Q: How does an antibody grip a surface where exposed leucine and methionine side chains sit among charged and polar ones?

A: It has to cover the nonpolar groups while giving any polar group it buries a partner. That is the problem posed by the strands and loops of this site on a transcriptional antiterminator from Gammaproteobacteria. All structures and binding effects here are predictions, not measurements.

Q: The target is: MIQDYQPLSCDLYDYIEIACLHRYQLHIELVGGARLDARAMTTLTTPDKEEFLLVQNEGGQERLRLDQITAITPLTEGASFGRVLLGNQIC

The starting Fv is: VH: QVQLVQSGAEVKKPGASVKVSCKGSGYDFIEYSIHWVRQAPGQRLEWIGEIWTIVAEPKYNQKFKGRVTLTVDISASTAYMELSSLRSEDTAVYYCARLDFTGPRYLDIWGQGTLVTVSS VL: DVVMTQSPLSLPVTPGEPASISCRSSQSLLSSLGYNRLNWYLQKPGQSPQLLIYGASNRASGVPDRFSGSGSGTDFTLKISRVEAEDVGVYYCMQSVKAHPTFGQGTKVEIK

Predicted complex (target, then binder):
């Protein structure tokens, strides 16, 4: 549901930052069941304080609001983590 | 209020380079990417490339075979397109436009265009 | 590359008449996120292109409601319910489903 933005917890944000730092190719699962594979590039915070993951793939650039991401799974060899469920992780 | 303002027209000889600037104002520059599109006289719009302003990461139309360089100065809210080894067929109006990344992905604001004339 | 084909390429109209422009793509413009990534632009004589319709059917800010867009997948239509003199220019469809966006050939709308 795309209504009010809810900030991501600190431990979940760390996984997003690690993926961006290393430019991991990710399998990304979204609210509502949509999925995409894309390379993590950076995060963006808008003036109204919503946070996004910026990714790219063959379809170009996408920005995904962090509270709409249900899971990320690095596809890059040697990644430091496996599939992570966002929203259920505890710092 | 939101606008993209480009540098003025250029006349160049074949083999030279041209650098066109595109300054954004009235919005947060890093929220949008900048695309470059050209239009030769009487021709359709042709995409040159894009730059992700926040990471300064360019992507190019392969047609230009490394002749184009896109850069950005975030602190000045300005993007640049440099096209080298100019040919007469590069005569065109060059536009910058910002891309709105929200779902449908669209170029919402365009610069006024910069005429580049390549003639011997 | 995704090939965008517009029809007609030339469209003379009388003011007050409706106009319709077709755009067909060589592959689906539906993104993995469920958006139709088809956009319509108008380039008036001597001006930069301006956005009319994004996401196949959404009017951009300030665009009159006589403009409407429809379609999905590979077949899209721009309609002008009552053409006005200020509507002359070249209309382009553009796909943004791929990193390399492509434009249609353009449809020149003129008063006749």
């Amino acid at each position: 549901m795309i209504q009010d933005y809810q900030p991501l917890s600190c431990d979940l944000y760390d996984y997003i930052e690690i993926a961006c730092l290393h430019r991991y190719q990710l399998h990304i699962e979204l609210v509502g069941g949509a999925r995409l594979d894309a390379r993590a590039m950076t995060t963006l915070t808008t003036p109204d304080k919503e946070e996004f993951l910026l990714v790219q793939n063959e379809g170009g650039q996408e920005r995904l609001r962090l509270d709409q991401i249900t899971a990320i799974t690095p596809l890059t060899e040697g990644a430091s983590f496996g599939r992570v469920l966002l929203g259920n992780q505890i710092c | 209020q939101v606008q993209l303002v480009q540098s003025g027209a250029e006349v160049k000889k074949p083999g030279a380079s041209v650098k066109v600037s595109c300054k954004g104002s009235g919005y947060d520059f890093i929220e949008y990417s900048i695309h470059w599109v050209r239009q030769a006289p009487g021709q359709r719009l042709e995409w040159i490339g894009e730059i992700w302003t926040i990471v300064a990461e360019p992507k190019y139309n392969q047609k230009f075979k490394g002749r184009v360089t896109l850069t950005v100065d975030i602190s000045a809210s300005t993007a640049y397109m440099e096209l080298s080894s100019l040919r007469s067929e590069d005569t065109a109006v060059y536009y910058c436009a910002r891309l709105d990344f929200t779902g449908p992905r669209y170029l919402d604001i365009w610069g006024q265009g910069t005429l580049v004339t390549v003639s011997s | 590359d995704v090939v965008m084909t517009q029809s007609p390429l030339s469209l003379p109209v009388t003011p007050g008449e409706p106009a319709s422009i077709s755009c067909r793509s060589s592959q689906s413009l539906l993104s993995s996120l469920g958006y139709n990534r088809l956009n319509w632009y108008l380039q008036k004589p001597g001006q930069s292109p301006q956005l009319l319709i994004y996401g196949a059917s959404n009017r951009a800010s300030g665009v009159p409601d006589r403009f409407s867009g429809s379609g999905s997948g590979t077949d899209f239509t721009l309609k002008i319910s009552r053409v006005e003199a200020e509507d002359v220019g070249v209309y382009y469809c553009m796909q943004s489903v791929k990193a390399h966006p492509t434009f249609g050939q353009g449809t020149k709308v003129e008063i006749k």

How are residues identified?

A: Binder residues carry VH or VL, and the rest belong to the target. Numbering is sequential along each chain.

Q: What does VH I54N do?

A: Predicted affinity decreases sharply. In CDR-H2, the isoleucine rests against T42, L44 and L54, whereas the asparagine variant cannot be placed reliably. A polar amide probably suits this largely nonpolar patch poorly.

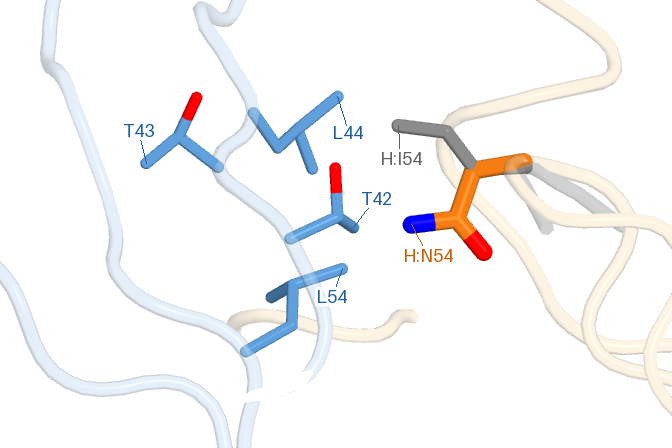
VH I54N is overlaid on the earlier pose near T42, L44 and L54, with the old side chain gray, the new one orange and target residues blue. Each close-up shows one of several predicted models, with close polar atoms joined by dashes; only those that persist from model to model count as bonds in the text.

Q: And VL V97P?

A: It is predicted to destabilize the complex greatly. This CDR-L3 valine only grazes G59, yet proline leaves the binding mode uncertain. Its restricted backbone may distort the loop.

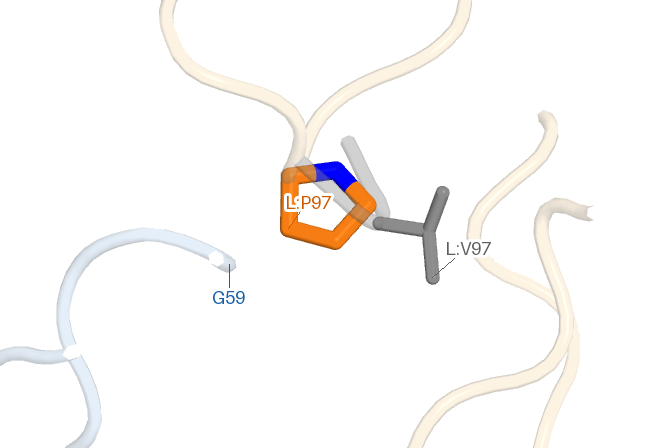
VL V97P is shown beside G59.

Q: What about VL S32E?

A: Predicted affinity increases, making this variant the current lead. The CDR-L1 serine hardly reaches A34, R35 and L36, while glutamate lies against L36 and hydrogen-bonds to N57. A longer side chain with a polar tip seems to bridge the gap.

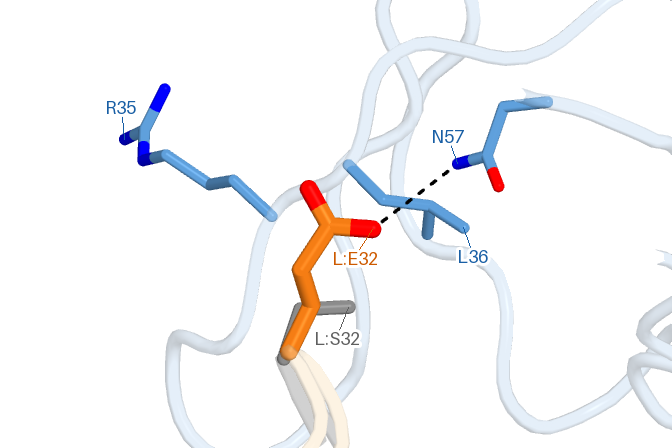
VL S32E is shown with R35, L36 and N57.

Q: How does VH E50L/R105T fare?

A: It is computed to be highly unfavorable. VH E50 in CDR-H2 hydrogen-bonds to Q61, and VH R105 in CDR-H3 to that residue's backbone, but their replacements merely brush it. VH S33 gains a bond to Q61, while VH I54 loses L54 and VH K59 loses its bond to Q56. Neither substitution can be blamed alone.

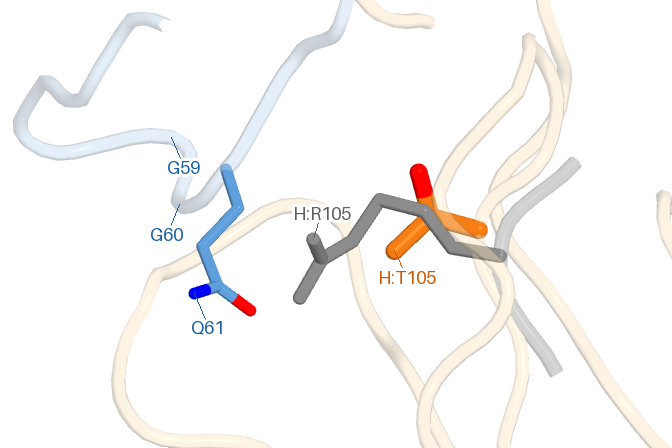
VH R105T appears beside G59, G60 and Q61.

Q: What happens with VL K98Q?

A: The predicted effect is strongly negative. The CDR-L3 lysine makes only marginal contact with E58 and G59, as does glutamine, which also skims G60. These contacts do not explain the result, though losing a positive charge near E58 might.

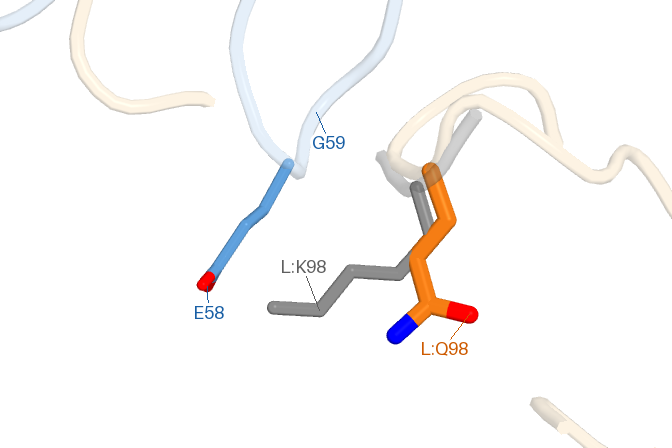
VL K98Q is drawn with E58 and G59.

Q: And VH V55H?

A: It is far inferior by the score. Both side chains meet T42 from CDR-H2, but with histidine the neighboring VH I54 loses its packing against L44 and L54. The ring may nudge the loop off that patch.

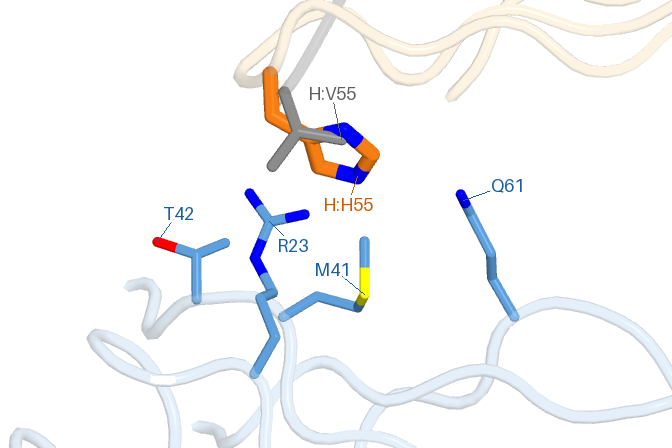
VH V55H is shown among R23, M41, T42 and Q61.

Q: What about VH E50M/VL E32R?

A: Predicted affinity decreases steeply. The glutamates supply hydrogen bonds to Q61 and N57 and packing against L36, and without them no dependable pose emerges. Losing either carboxylate, or adding a positive charge, could be responsible.

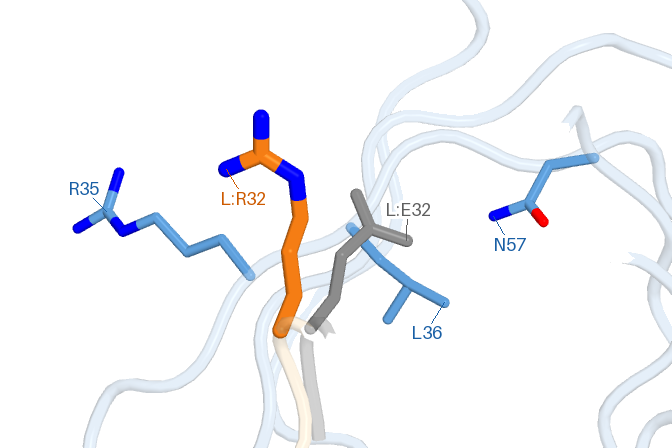
VL E32R appears with R35, L36 and N57.

Q: How does VH D28T/V55L compare?

A: It is predicted to stabilize the complex and becomes the current lead. Leucine keeps valine's contact with T42 and adds M41. In CDR-H1, threonine just reaches P47, where aspartate has no consistent contact. VH W52 also gains a hydrogen bond to Q61, while VH I54 loses L54. Covering the methionine is a plausible benefit, but the two substitutions are not separated here.

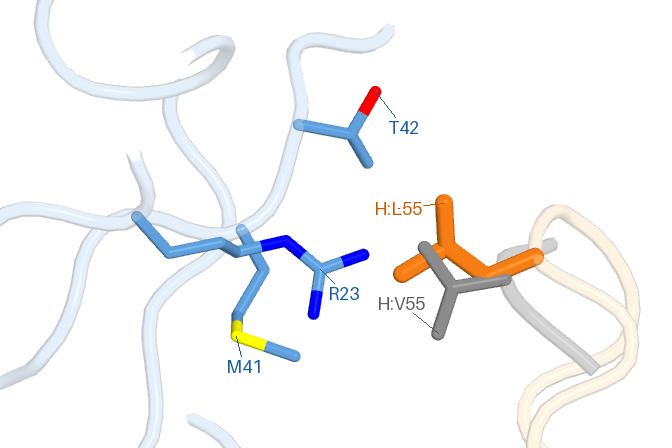
VH V55L is drawn with R23, M41 and T42.

Q: What does the double reversion VH L55V/VL E32S do?

A: Its predicted effect is negative. Valine gives up M41, and serine gives up the L36 packing and the N57 bond. VH W52 gains contact with V55 and VH I54 regains L54, apparently too little to offset the shorter side chains.

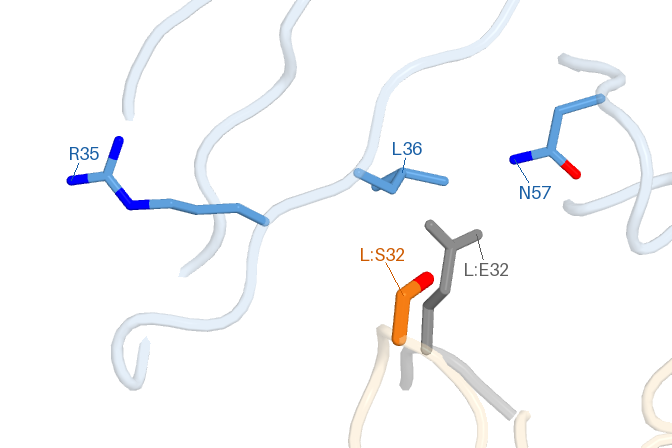
VL E32S is shown near R35, L36 and N57.

Q: And VL L33N?

A: This variant is superior by the score and takes over as the current lead. The CDR-L1 leucine sits loosely near L30, L36, E62 and L64, whereas asparagine settles against L36 and hydrogen-bonds to E62. An amide donor probably suits that acidic neighbor better.

Elsewhere, VH E31 gains packing against T46 and a salt bridge with R63, and VH I54 recovers L54. The hydrogen bonds from VH W52 to Q61 and from VL E32 to N57 disappear.

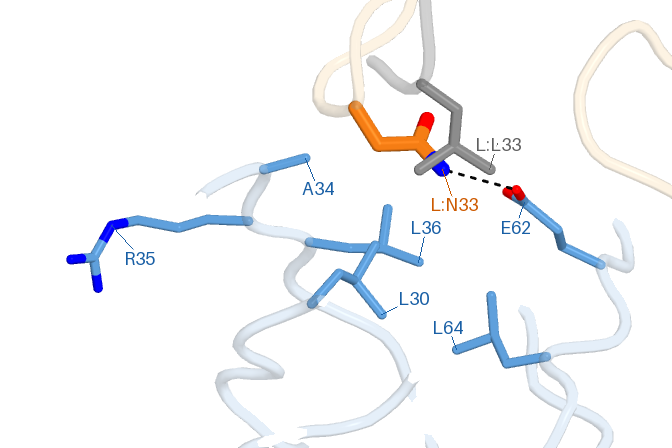
VL L33N appears among L30, L36, E62 and L64.

Q: What follows from VH R105I?

A: It is predicted to destabilize the complex severely. Arginine lies along G60 and hydrogen-bonds to the backbones of G59 and Q61 and to the Q61 side chain. Isoleucine offers only packing against E62, and its side chain cannot donate hydrogen bonds, which likely accounts for the loss. VH I54, VH K59 and VL N33 also lose contacts.

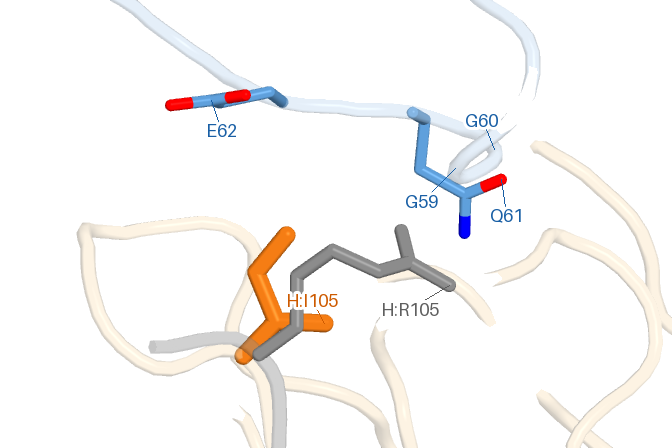
VH R105I is drawn with G59, G60, Q61 and E62.

Q: What about VH T28N?

A: Predicted affinity is essentially unchanged, so the current lead keeps threonine. Both residues only skim P47, suggesting that this peripheral position contributes little.

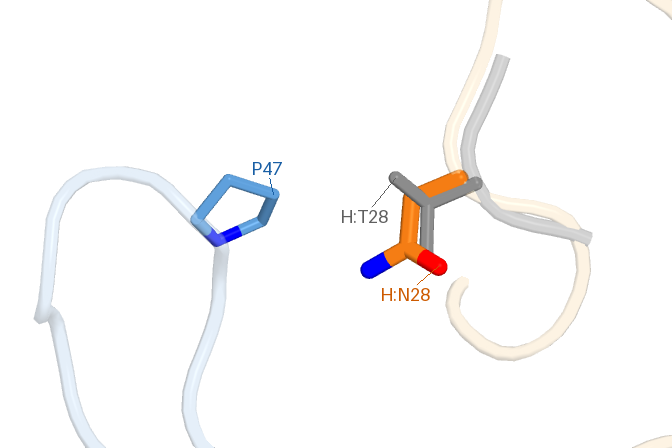
VH T28N is shown beside P47.

Q: And VL N33G?

A: It is computed to be very unfavorable. Glycine retains neither the L36 packing nor the E62 bond. VL E32 also loses L36, and VH K59 its bond to Q56. Besides removing the amide, glycine may loosen the loop.

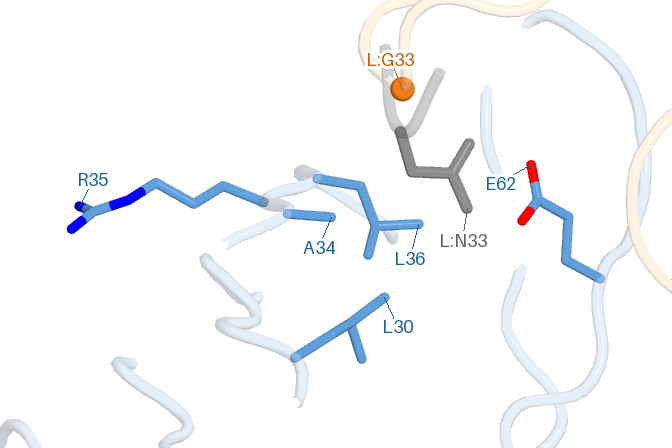
VL N33G appears near L30, L36 and E62.

Q: How does VH L55V/VL K98Q fare?

A: Predicted affinity decreases. Leucine's packing against M41 and T42 gives way to faint contact with R23 and T42. In the current lead, VL K98 forms a salt bridge with E58, which neutral glutamine cannot keep. Either loss could contribute.

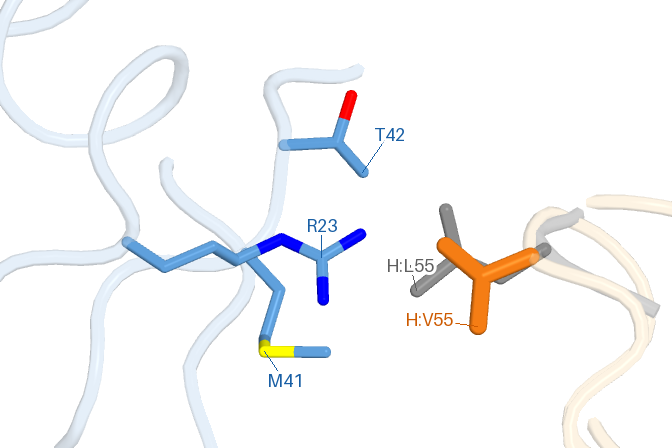
VH L55V is shown with R23, M41 and T42.

Q: What about VH T102Q/VL K98Q?

A: It is inferior by the score. In CDR-H3, threonine and glutamine both lean on R63. The E58 salt bridge is lost again, as is the bond from VH K59 to Q56, although VH W52 gains V55. Every variant containing VL K98Q falls behind, which suggests that the charge matters.

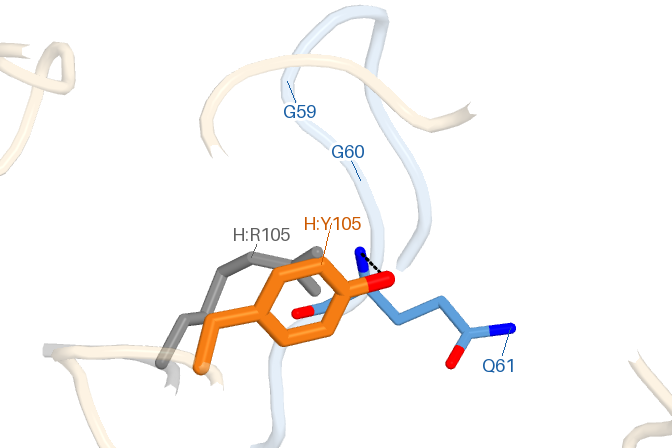
VH R105Y is drawn beside G59, G60 and Q61.

Q: And VL E32L?

A: Two answers need putting in order first: VH E50H/R105Y comes before VH T102Q/VL K98Q, and against the same current lead its predicted effect is strongly negative. The original side chains both hydrogen-bond to Q61, with arginine also holding G59 and G60, and the variant has no reliable pose. Two rigid rings may be unable to reproduce that network, though their separate effects are unknown. Neither pair is carried forward.

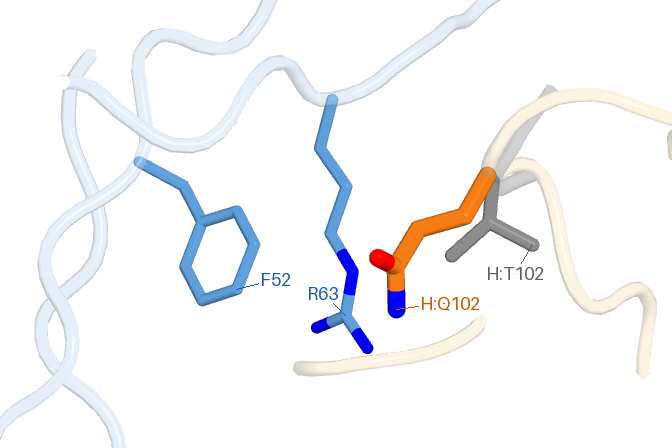
VH T102Q appears with F52 and R63.

Q: Then what does VL E32L do?

A: Predicted affinity decreases greatly. In the current lead, glutamate rests against L36 and hydrogen-bonds to the D37 backbone, despite that residue's like charge. Leucine makes no lasting contact, VL N33 loses L36, and VH E31 loses its salt bridge with R63. The polar tip may be what holds this part of the loop in place.

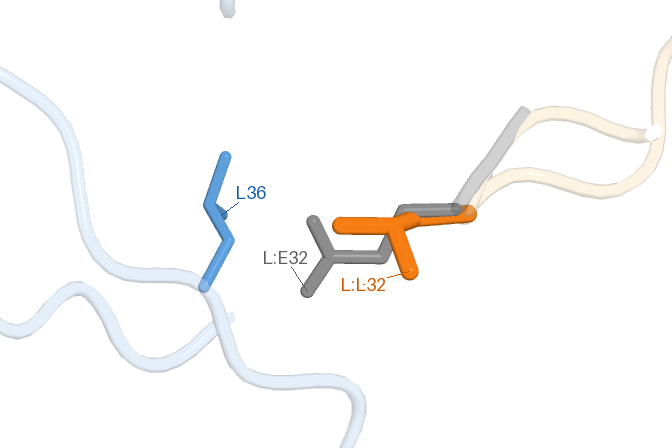
VL E32L is shown near L36, with the old binder overlaid on the new pose.

Q: Which design is best overall?

A: The one with VH D28T/V55L and VL S32E/L33N, which has a confidently modelled interface and far higher predicted affinity than the start. Its sequence is: VH: QVQLVQSGAEVKKPGASVKVSCKGSGYTFIEYSIHWVRQAPGQRLEWIGEIWTILAEPKYNQKFKGRVTLTVDISASTAYMELSSLRSEDTAVYYCARLDFTGPRYLDIWGQGTLVTVSS VL: DVVMTQSPLSLPVTPGEPASISCRSSQSLLSENGYNRLNWYLQKPGQSPQLLIYGASNRASGVPDRFSGSGSGTDFTLKISRVEAEDVGVYYCMQSVKAHPTFGQGTKVEIK

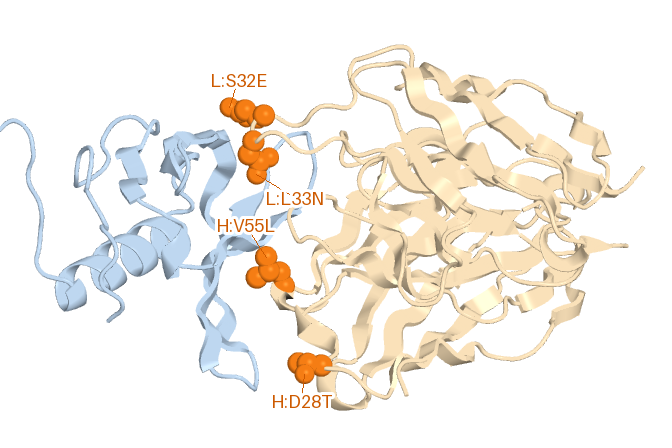
The final complex shows the target in pale blue, the binder in pale orange and side chains that differ from the start as orange spheres.

Q: What does this target want from a binder?

A: The predictions favor nonpolar side chains at VH W52, VH I54 and VH L55 over the M41, T42 and L54 patch, with VH F101 lying along Q61 to R63. Around E58 to E62, they favor hydrogen-bonding and charged partners: VH E50 and VH R105 for Q61, VL K98 for E58, and VL N33 alongside VL R37 for E62. Beside L36, they prefer the reach and polar tip of VL E32.

They disfavor an amide at VH 54, histidine at VH 55, proline at VL 97, glycine at VL 33, loss of the charge at VL 98, and plain hydrocarbon in place of VH R105 or VL E32.